Student: An arginine stands out in this site, on a target loop where the binder meets it with both an aspartate and a phenylalanine. The target is a DNA-binding HxlR family transcriptional regulator from Crossiella, and the binder is a nanobody, numbered sequentially rather than by an antibody scheme.

Target: MGNRIDWLGIYRTTRQLHTEWSTAVLAALYGGPLRYMVLRRTMQDGDLAQGKILHDSVLNKTLQILLSEGLIWRKDMTIGMQSIVCYGLTDTAVDLIDRLNTAVPRASERVAR

Starting nanobody: QVQLVQSGGGLVQAGGSLRLSCAASVRISIINDLGWYRQAPGKQRELVADILNGRYIDYADSGKGRFTISRDNAKNTVYLQMNRLKPEDTAVYYCHAAIFSEDVYDAWGQGTQVTVSS

The two are predicted to dock like this:
């Protein structure tokens, strides 16, 4: 009835987020849409990079996965006489992030590594 | 929807300095791409400097070391400080802003002439 657990939804969600850079893309886009170059620099400069180098081939593959999962959108446009590609979160992704954030224990409650 | 009003510019001797100003009709903190372009007669408009998402500043090689882009959030204004001007810097200078949302759009300022005499 109303208490049934959606195991298929849980499975799809956990699968979508286990790639190394997927969460970093979502985190970078949470504040709003970004052009490709800013997205890449934001991800490389952020805490989720953990000192690793982000290669364009890895980023492009990650973006294709997130597009196919309906978590991000892509828009080709001309800005300032340049052709650019812009990415943003879908409403599905924003909702997913907000729900996951309520499930994450607060930092003071986590066991230190 | 963003309106950009430029000021500054004019005639200056080589080696001189100018500061261009561009006032935005919205808070510049919400502008994704904010920058300066120039167009010399018979040439294509080219990027001079930009500030992307308030963080990433880039300069074209032609003005690197001589030009400085900056902004004043309280005045909703972006500046281009141009030092050690050369005759080849003679062009119409345009400010440019883009806001990324569901309906991404951009706007250009009206243009300001900079003329550098030898």
């Amino acid at each position: 009835m109303g208490n049934r657990i959606d195991w298929l939804g849980i499975y799809r969600t956990t699968r979508q987020l286990h790639t190394e850079w997927s969460t970093a893309v979502l985190a970078a886009l949470y504040g709003g849409p970004l052009r490709y170059m800013v997205l890449r620099r934001t991800m490389q400069d952020g805490d989720l990079a953990q000192g690793k180098i982000l290669h364009d081939s890895v980023l492009n593959k990650t973006l294709q996965i997130l597009l196919s999962e309906g978590l991000i959108w892509r828009k080709d446009m001309t800005i300032g006489m340049q052709s650019i590609v812009c990415y943003g979160l879908t409403d599905t992704a924003v909702d997913l992030i907000d729900r996951l954030n309520t499930a994450v224990p607060r930092a003071s409650e986590r066991v230190a590594r | 929807q963003v309106q950009l009003v430029q000021s500054g510019g004019g005639l200056v001797q080589a080696g001189g300095s100018l500061r261009l100003s561009c006032a935005a009709s919205v808070r510049i903190s919400i502008i994704n791409d904010l920058g300066w372009y120039r167009q010399a007669p018979g040439k294509q408009r080219e990027l001079v400097a930009d500030i992307l998402n308030g963080r990433y500043i880039d300069y074209a090689d032609s003005g690197k070391g001589r030009f400085t882009i900056s902004r004043d959030n309280a005045k909703n204004t972006v500046y281009l400080q141009m030092n050690r001007l050369k005759p080849e810097d003679t062009a119409v200078y345009y400010c440019h802003a883009a806001i990324f949302s569901e309906d991404v759009y951009d706007a250009w300022g009206q243009g300001t002439q900079v003329t550098v005499s030898s």

Does the Y56N variant bind the target less well than the starting design?

Tutor: Yes, less well, by prediction. Every structure and binding outcome here is computed, not measured. In CDR2, Y56 rests against target V38 and R41 and hydrogen-bonds to target D45. Asparagine only grazes that helix, so lost packing probably matters.

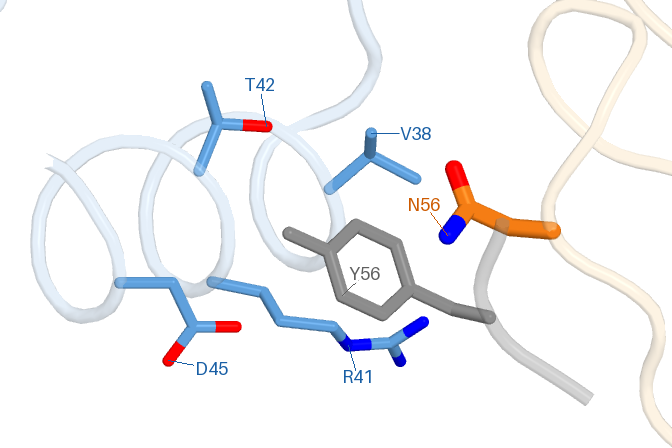
Y56N beside target V38, R41 and D45, with the old side chain gray, the new one orange and target residues blue. Dashes in these pictures mark polar contacts in a single prediction; the text goes by what most predictions agree on, which may be fewer bonds.

Student: Is Y56Q likely to make the binder stickier?

Tutor: No, likely less sticky. Glutamine is longer than asparagine but also hardly reaches target V38 and R41. Apparently neither amide replaces the ring's broad surface. The starting design remains the incumbent.

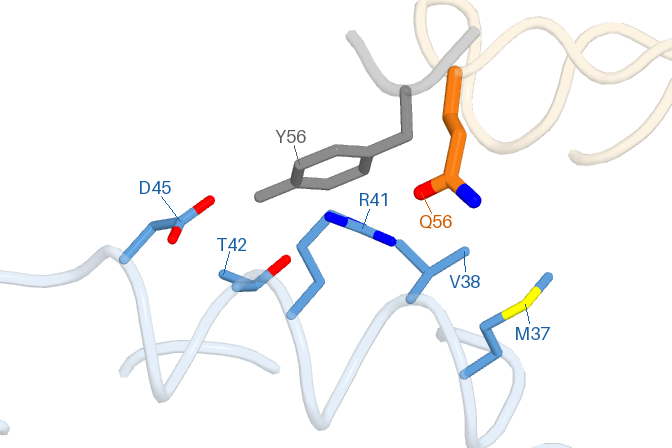
Y56Q beside target V38, R41 and D45.

Student: Assess whether V104G gains or loses affinity.

Tutor: It likely gains, and becomes the incumbent. This CDR3 position gives up packing against target M77, while binder F100 picks up that methionine and binder E102 reaches target W73. Glycine may let the loop settle differently. Binder Y56 loses its bond to target D45, suggesting that bond is dispensable.

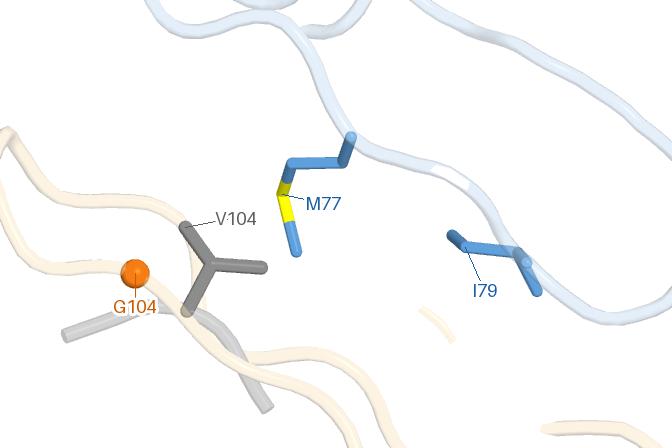
V104G near target M77 and I79.

Student: Does D33V/S101Y/D106V bind less well than the incumbent?

Tutor: Yes, far less well in the prediction, which finds no reliable placement. Valine cannot keep the salt bridge from D33, in CDR1, to target R35. That is a plausible cause, but three simultaneous changes leave it unproven.

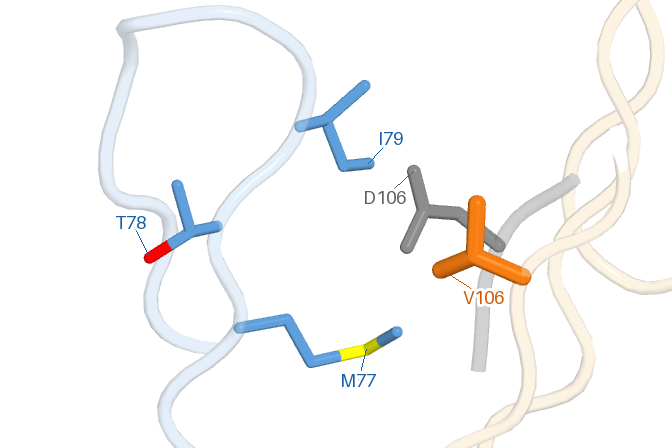
D106V near target M77, T78 and I79.

Student: Is G104K likely to make it stickier?

Tutor: No, likely less sticky. Lysine lies against target M77 and I79 and hydrogen-bonds to the target's T78 backbone, though binder N53 loses target L34. The mostly richer contacts don't explain the decline.

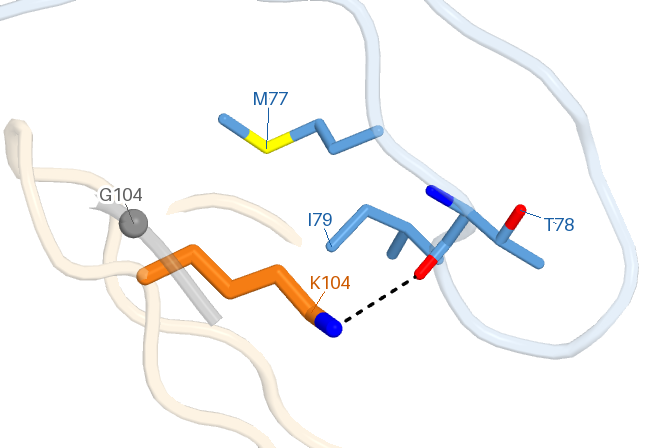
G104K near target M77, T78 and I79.

Student: Would N32R/D33L/S101L gain or lose affinity?

Tutor: It likely loses a great deal, and its bound position is uncertain. The changes replace binder N32, which bonds to the target's P33 backbone, and again remove the partner of target R35. Their individual costs can't be separated.

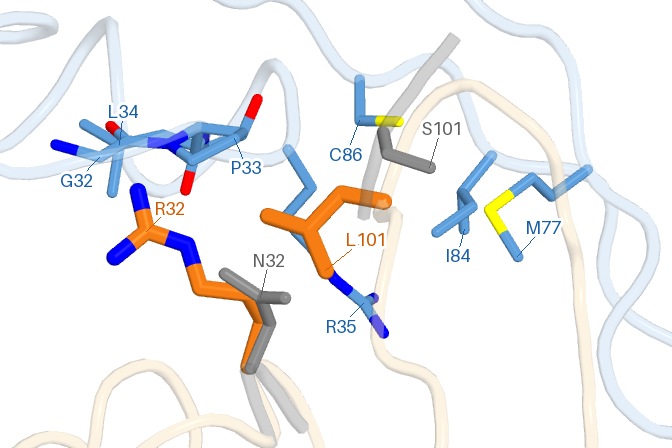
N32R and S101L, laid onto the earlier design's pose, near target P33, R35 and I84.

Student: Does G104D bind less well?

Tutor: Yes, it is predicted to bind far less well. Aspartate adds a salt bridge to target K75 and packing on target M77, while binder E102 leaves target W73. That loss may contribute, and the new salt bridge evidently guarantees nothing.

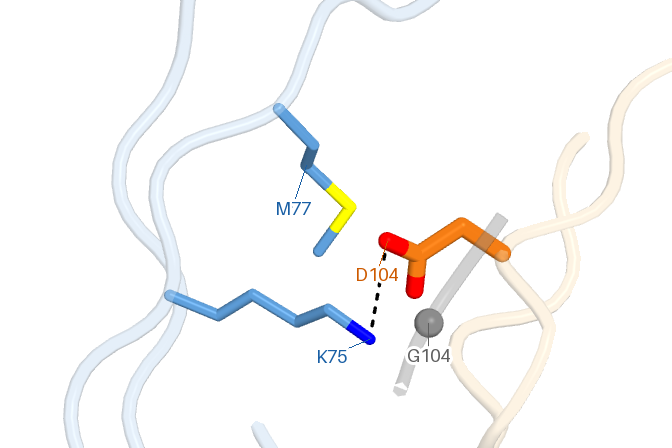
G104D near target K75 and M77.

Student: Is G104W likely to be stickier?

Tutor: No, likely unchanged, so glycine stays. Tryptophan covers target K75 and M77, which glycine scarcely meets, and binder E102 gains a backbone hydrogen bond to that lysine. Since so large a residue fits, charge may explain the lysine and aspartate results better than bulk does.

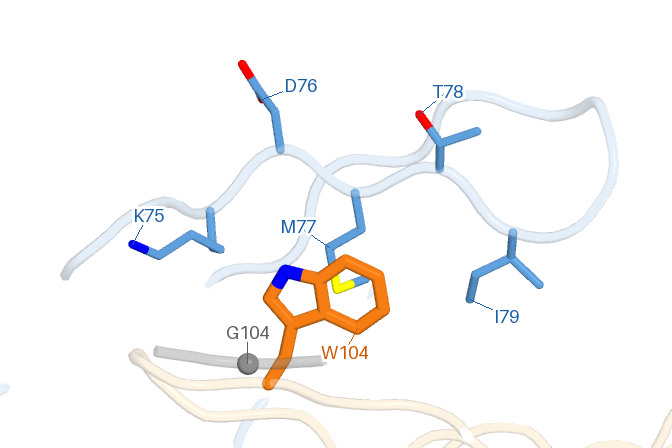
G104W near target K75 and M77.

Student: Assess the affinity of F100Y.

Tutor: It likely drops. F100, in CDR3, nestles among target P33, L34, R35, M77, I84 and C86. Tyrosine keeps these and adds a hydrogen bond to the arginine. Perhaps this largely nonpolar patch repays the hydroxyl poorly for the water it must shed.

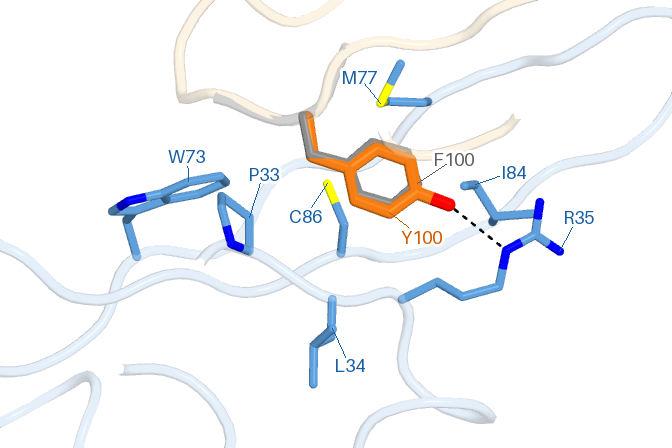
F100Y among target P33, L34, R35, M77, I84 and C86.

Student: Does D106Q bind less well than the incumbent?

Tutor: No, it is predicted to bind better, and is carried forward with V104G. In CDR3, aspartate only skims target M77, T78 and I79. Glutamine hydrogen-bonds to the target's T78 backbone, and framework Y37 gains contact with target I79. A longer, neutral side chain that can donate hydrogen bonds plausibly suits this strand.

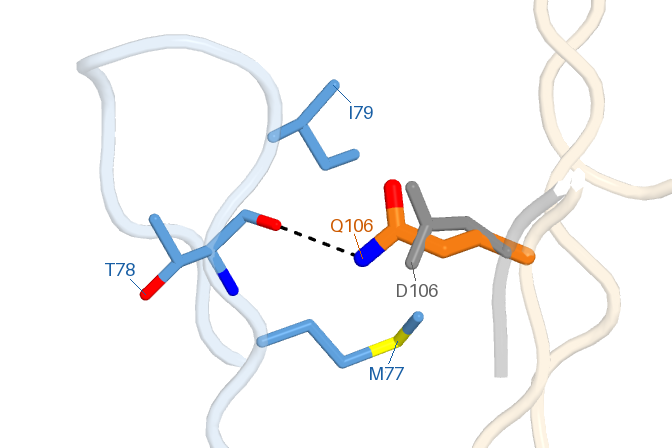
D106Q near target M77, T78 and I79.

Student: Is E102N likely to make the binder stickier?

Tutor: No, likely much less sticky. Both side chains touch target W73 from CDR3, so the contacts don't explain it. Glutamate's charge or reach might matter.

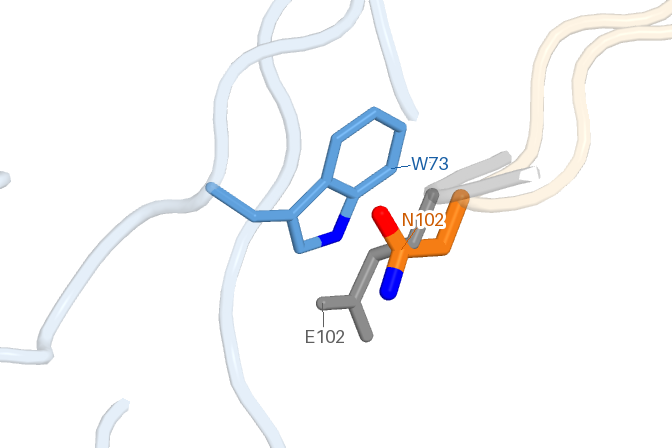
E102N beside target W73.

Student: Would A98H gain or lose affinity?

Tutor: A large loss is expected. Histidine presses on target M77, which this CDR3 alanine hardly reaches. Meanwhile binder F100 loses that methionine, and binder Q106 loses its bond to target T78. The new ring seems to displace more useful contacts.

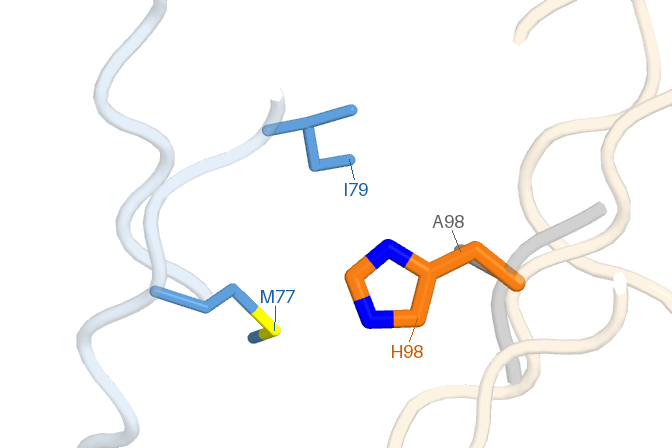
A98H near target M77 and I79.

Student: Does F100N bind less well?

Tutor: Yes, far less well by prediction, with no dependable model of the complex. A small polar amide presumably cannot fill the patch that phenylalanine occupies between the target's R35 loop and its strands.

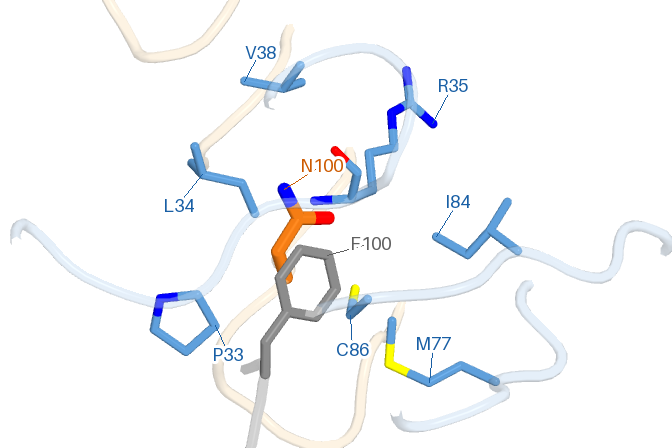
F100N near target L34, R35, M77 and I84.

Student: Is N32M likely to be stickier?

Tutor: No, likely less sticky. Methionine gives up the CDR1 hydrogen bond to the target's P33 backbone, which probably contributes. Binder L52 also loses target V38, although binder N53 gains a bond to the target's R35 backbone.

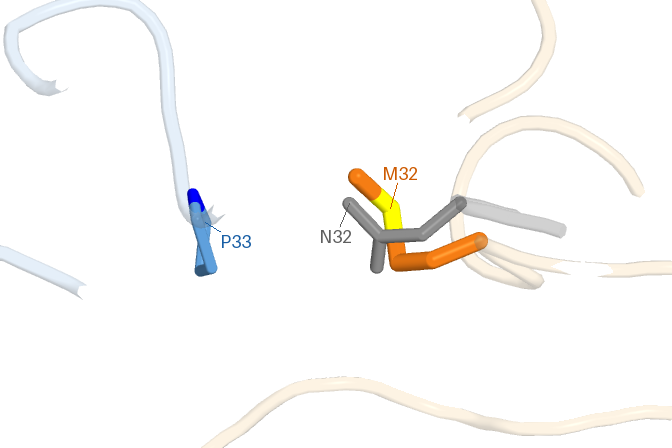
N32M beside target P33.

Student: Assess L52V/S101W/Q106I for a gain or loss.

Tutor: It likely loses much affinity, and cannot be placed with confidence. The step shortens binder L52, which lies against target R35 and V38, removes the amide that bonds to target T78, and adds bulk where serine has little contact. Any of these could be responsible.

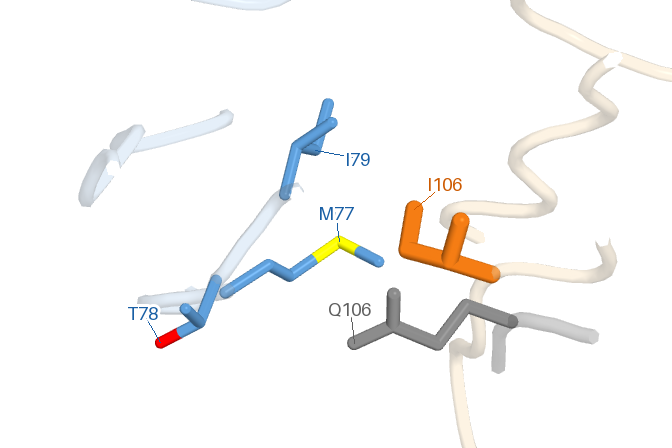
Q106I near target M77, T78 and I79.

Student: Does D58Y/H96V/A98L bind less well than the incumbent?

Tutor: No, its modelled binding is better, and all three changes are kept. In CDR2, Y58 packs against target M37 and hydrogen-bonds to target R41, both of which the incumbent's aspartate only brushes. In CDR3, L98 takes over contact with target I79 from H96, while V96 has no consistent partner. Better nonpolar packing may help, but no change earns the credit alone.

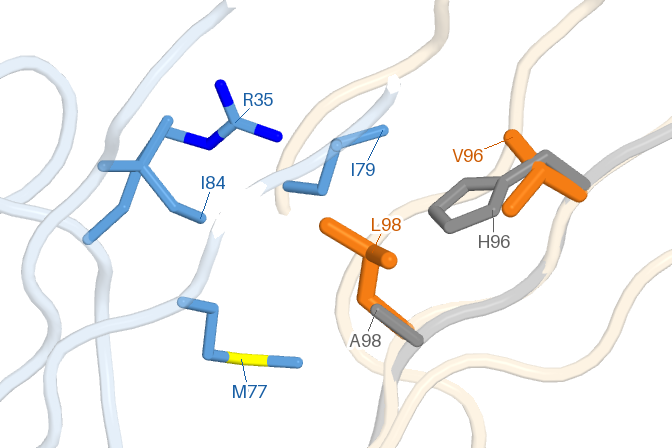
A98L and H96V near target M77 and I79.

Student: Is Y56F/Y58D/G104P likely to make it stickier?

Tutor: No, likely unchanged, so the incumbent stays. Binder F56 keeps the packing on target V38 and R41, consistent with the ring mattering more than the hydroxyl. Binder D58 forms a salt bridge with target R41, and binder P104 meets target K75 and M77. Gains and losses could be cancelling.

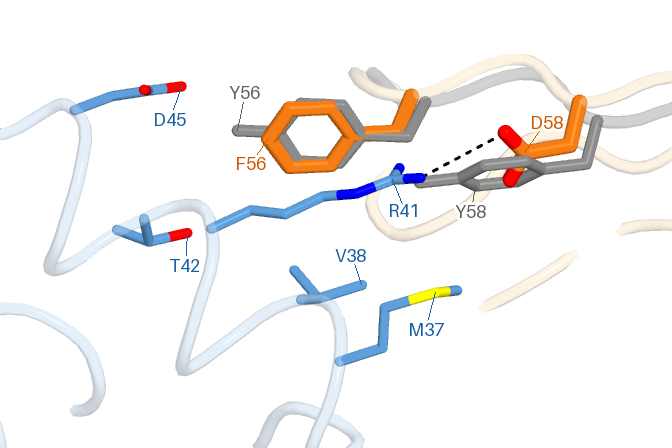
Y56F and Y58D near target M37, V38 and R41.

Student: Would Y58D/F100Y/G104P gain or lose affinity?

Tutor: It likely loses heavily. Binder D58 now makes no bridge to target R41 and barely reaches target M37. Proline again meets target K75 and M77, and binder Y100 keeps phenylalanine's neighbours. F100Y is a suspect because it is unfavorable alone, but this step doesn't isolate it.

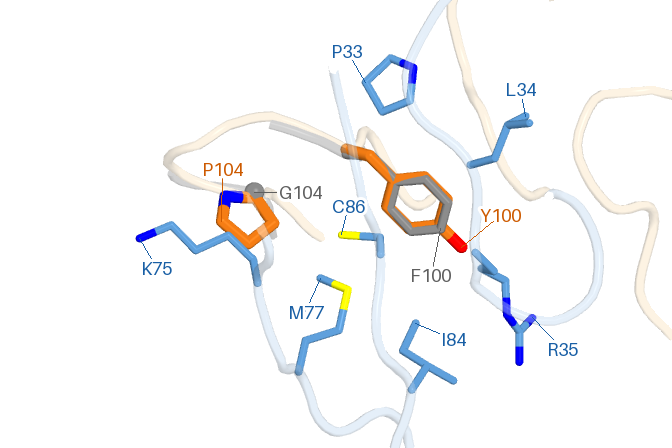
F100Y and G104P near target R35, K75, M77 and I84.

Student: Which design comes out best overall?

Tutor: The one carrying D58Y/H96V/A98L/V104G/D106Q. It is predicted to bind far better than the start, with a confidently modelled interface.

Final nanobody: QVQLVQSGGGLVQAGGSLRLSCAASVRISIINDLGWYRQAPGKQRELVADILNGRYIYYADSGKGRFTISRDNAKNTVYLQMNRLKPEDTAVYYCVALIFSEDGYQAWGQGTQVTVSS

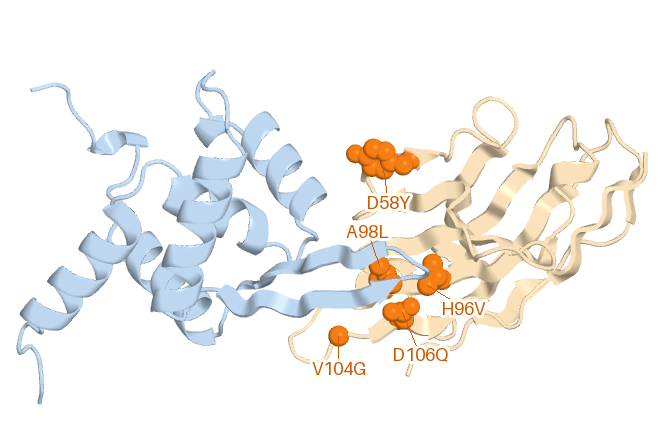
The whole final complex, with the target pale blue, the binder pale orange and side chains that differ from the start as orange spheres.

Student: What does this target want from a binder?

Tutor: Around the target's R35 loop, the predictions favor binder F100 in the nonpolar patch, N32 bonding to the backbone and, less certainly, D33 pairing with the arginine. Along the target helix bearing M37, V38 and R41, they favor an aromatic ring at binder 56, accompanied by L52 and Y58, whose separate contributions are untested.

On the strands, they favor binder E102 against target W73, binder Q106 bonding to the target's T78 backbone and, as part of a combined change, binder L98 against target I79. Glycine suits binder 104, and tryptophan does about as well.

They disfavor amides at binder 56, added polarity at 100, histidine at 98, asparagine at 102, and lysine or aspartate at 104. Several of these add contacts, so judge a new contact together with whatever it disturbs nearby.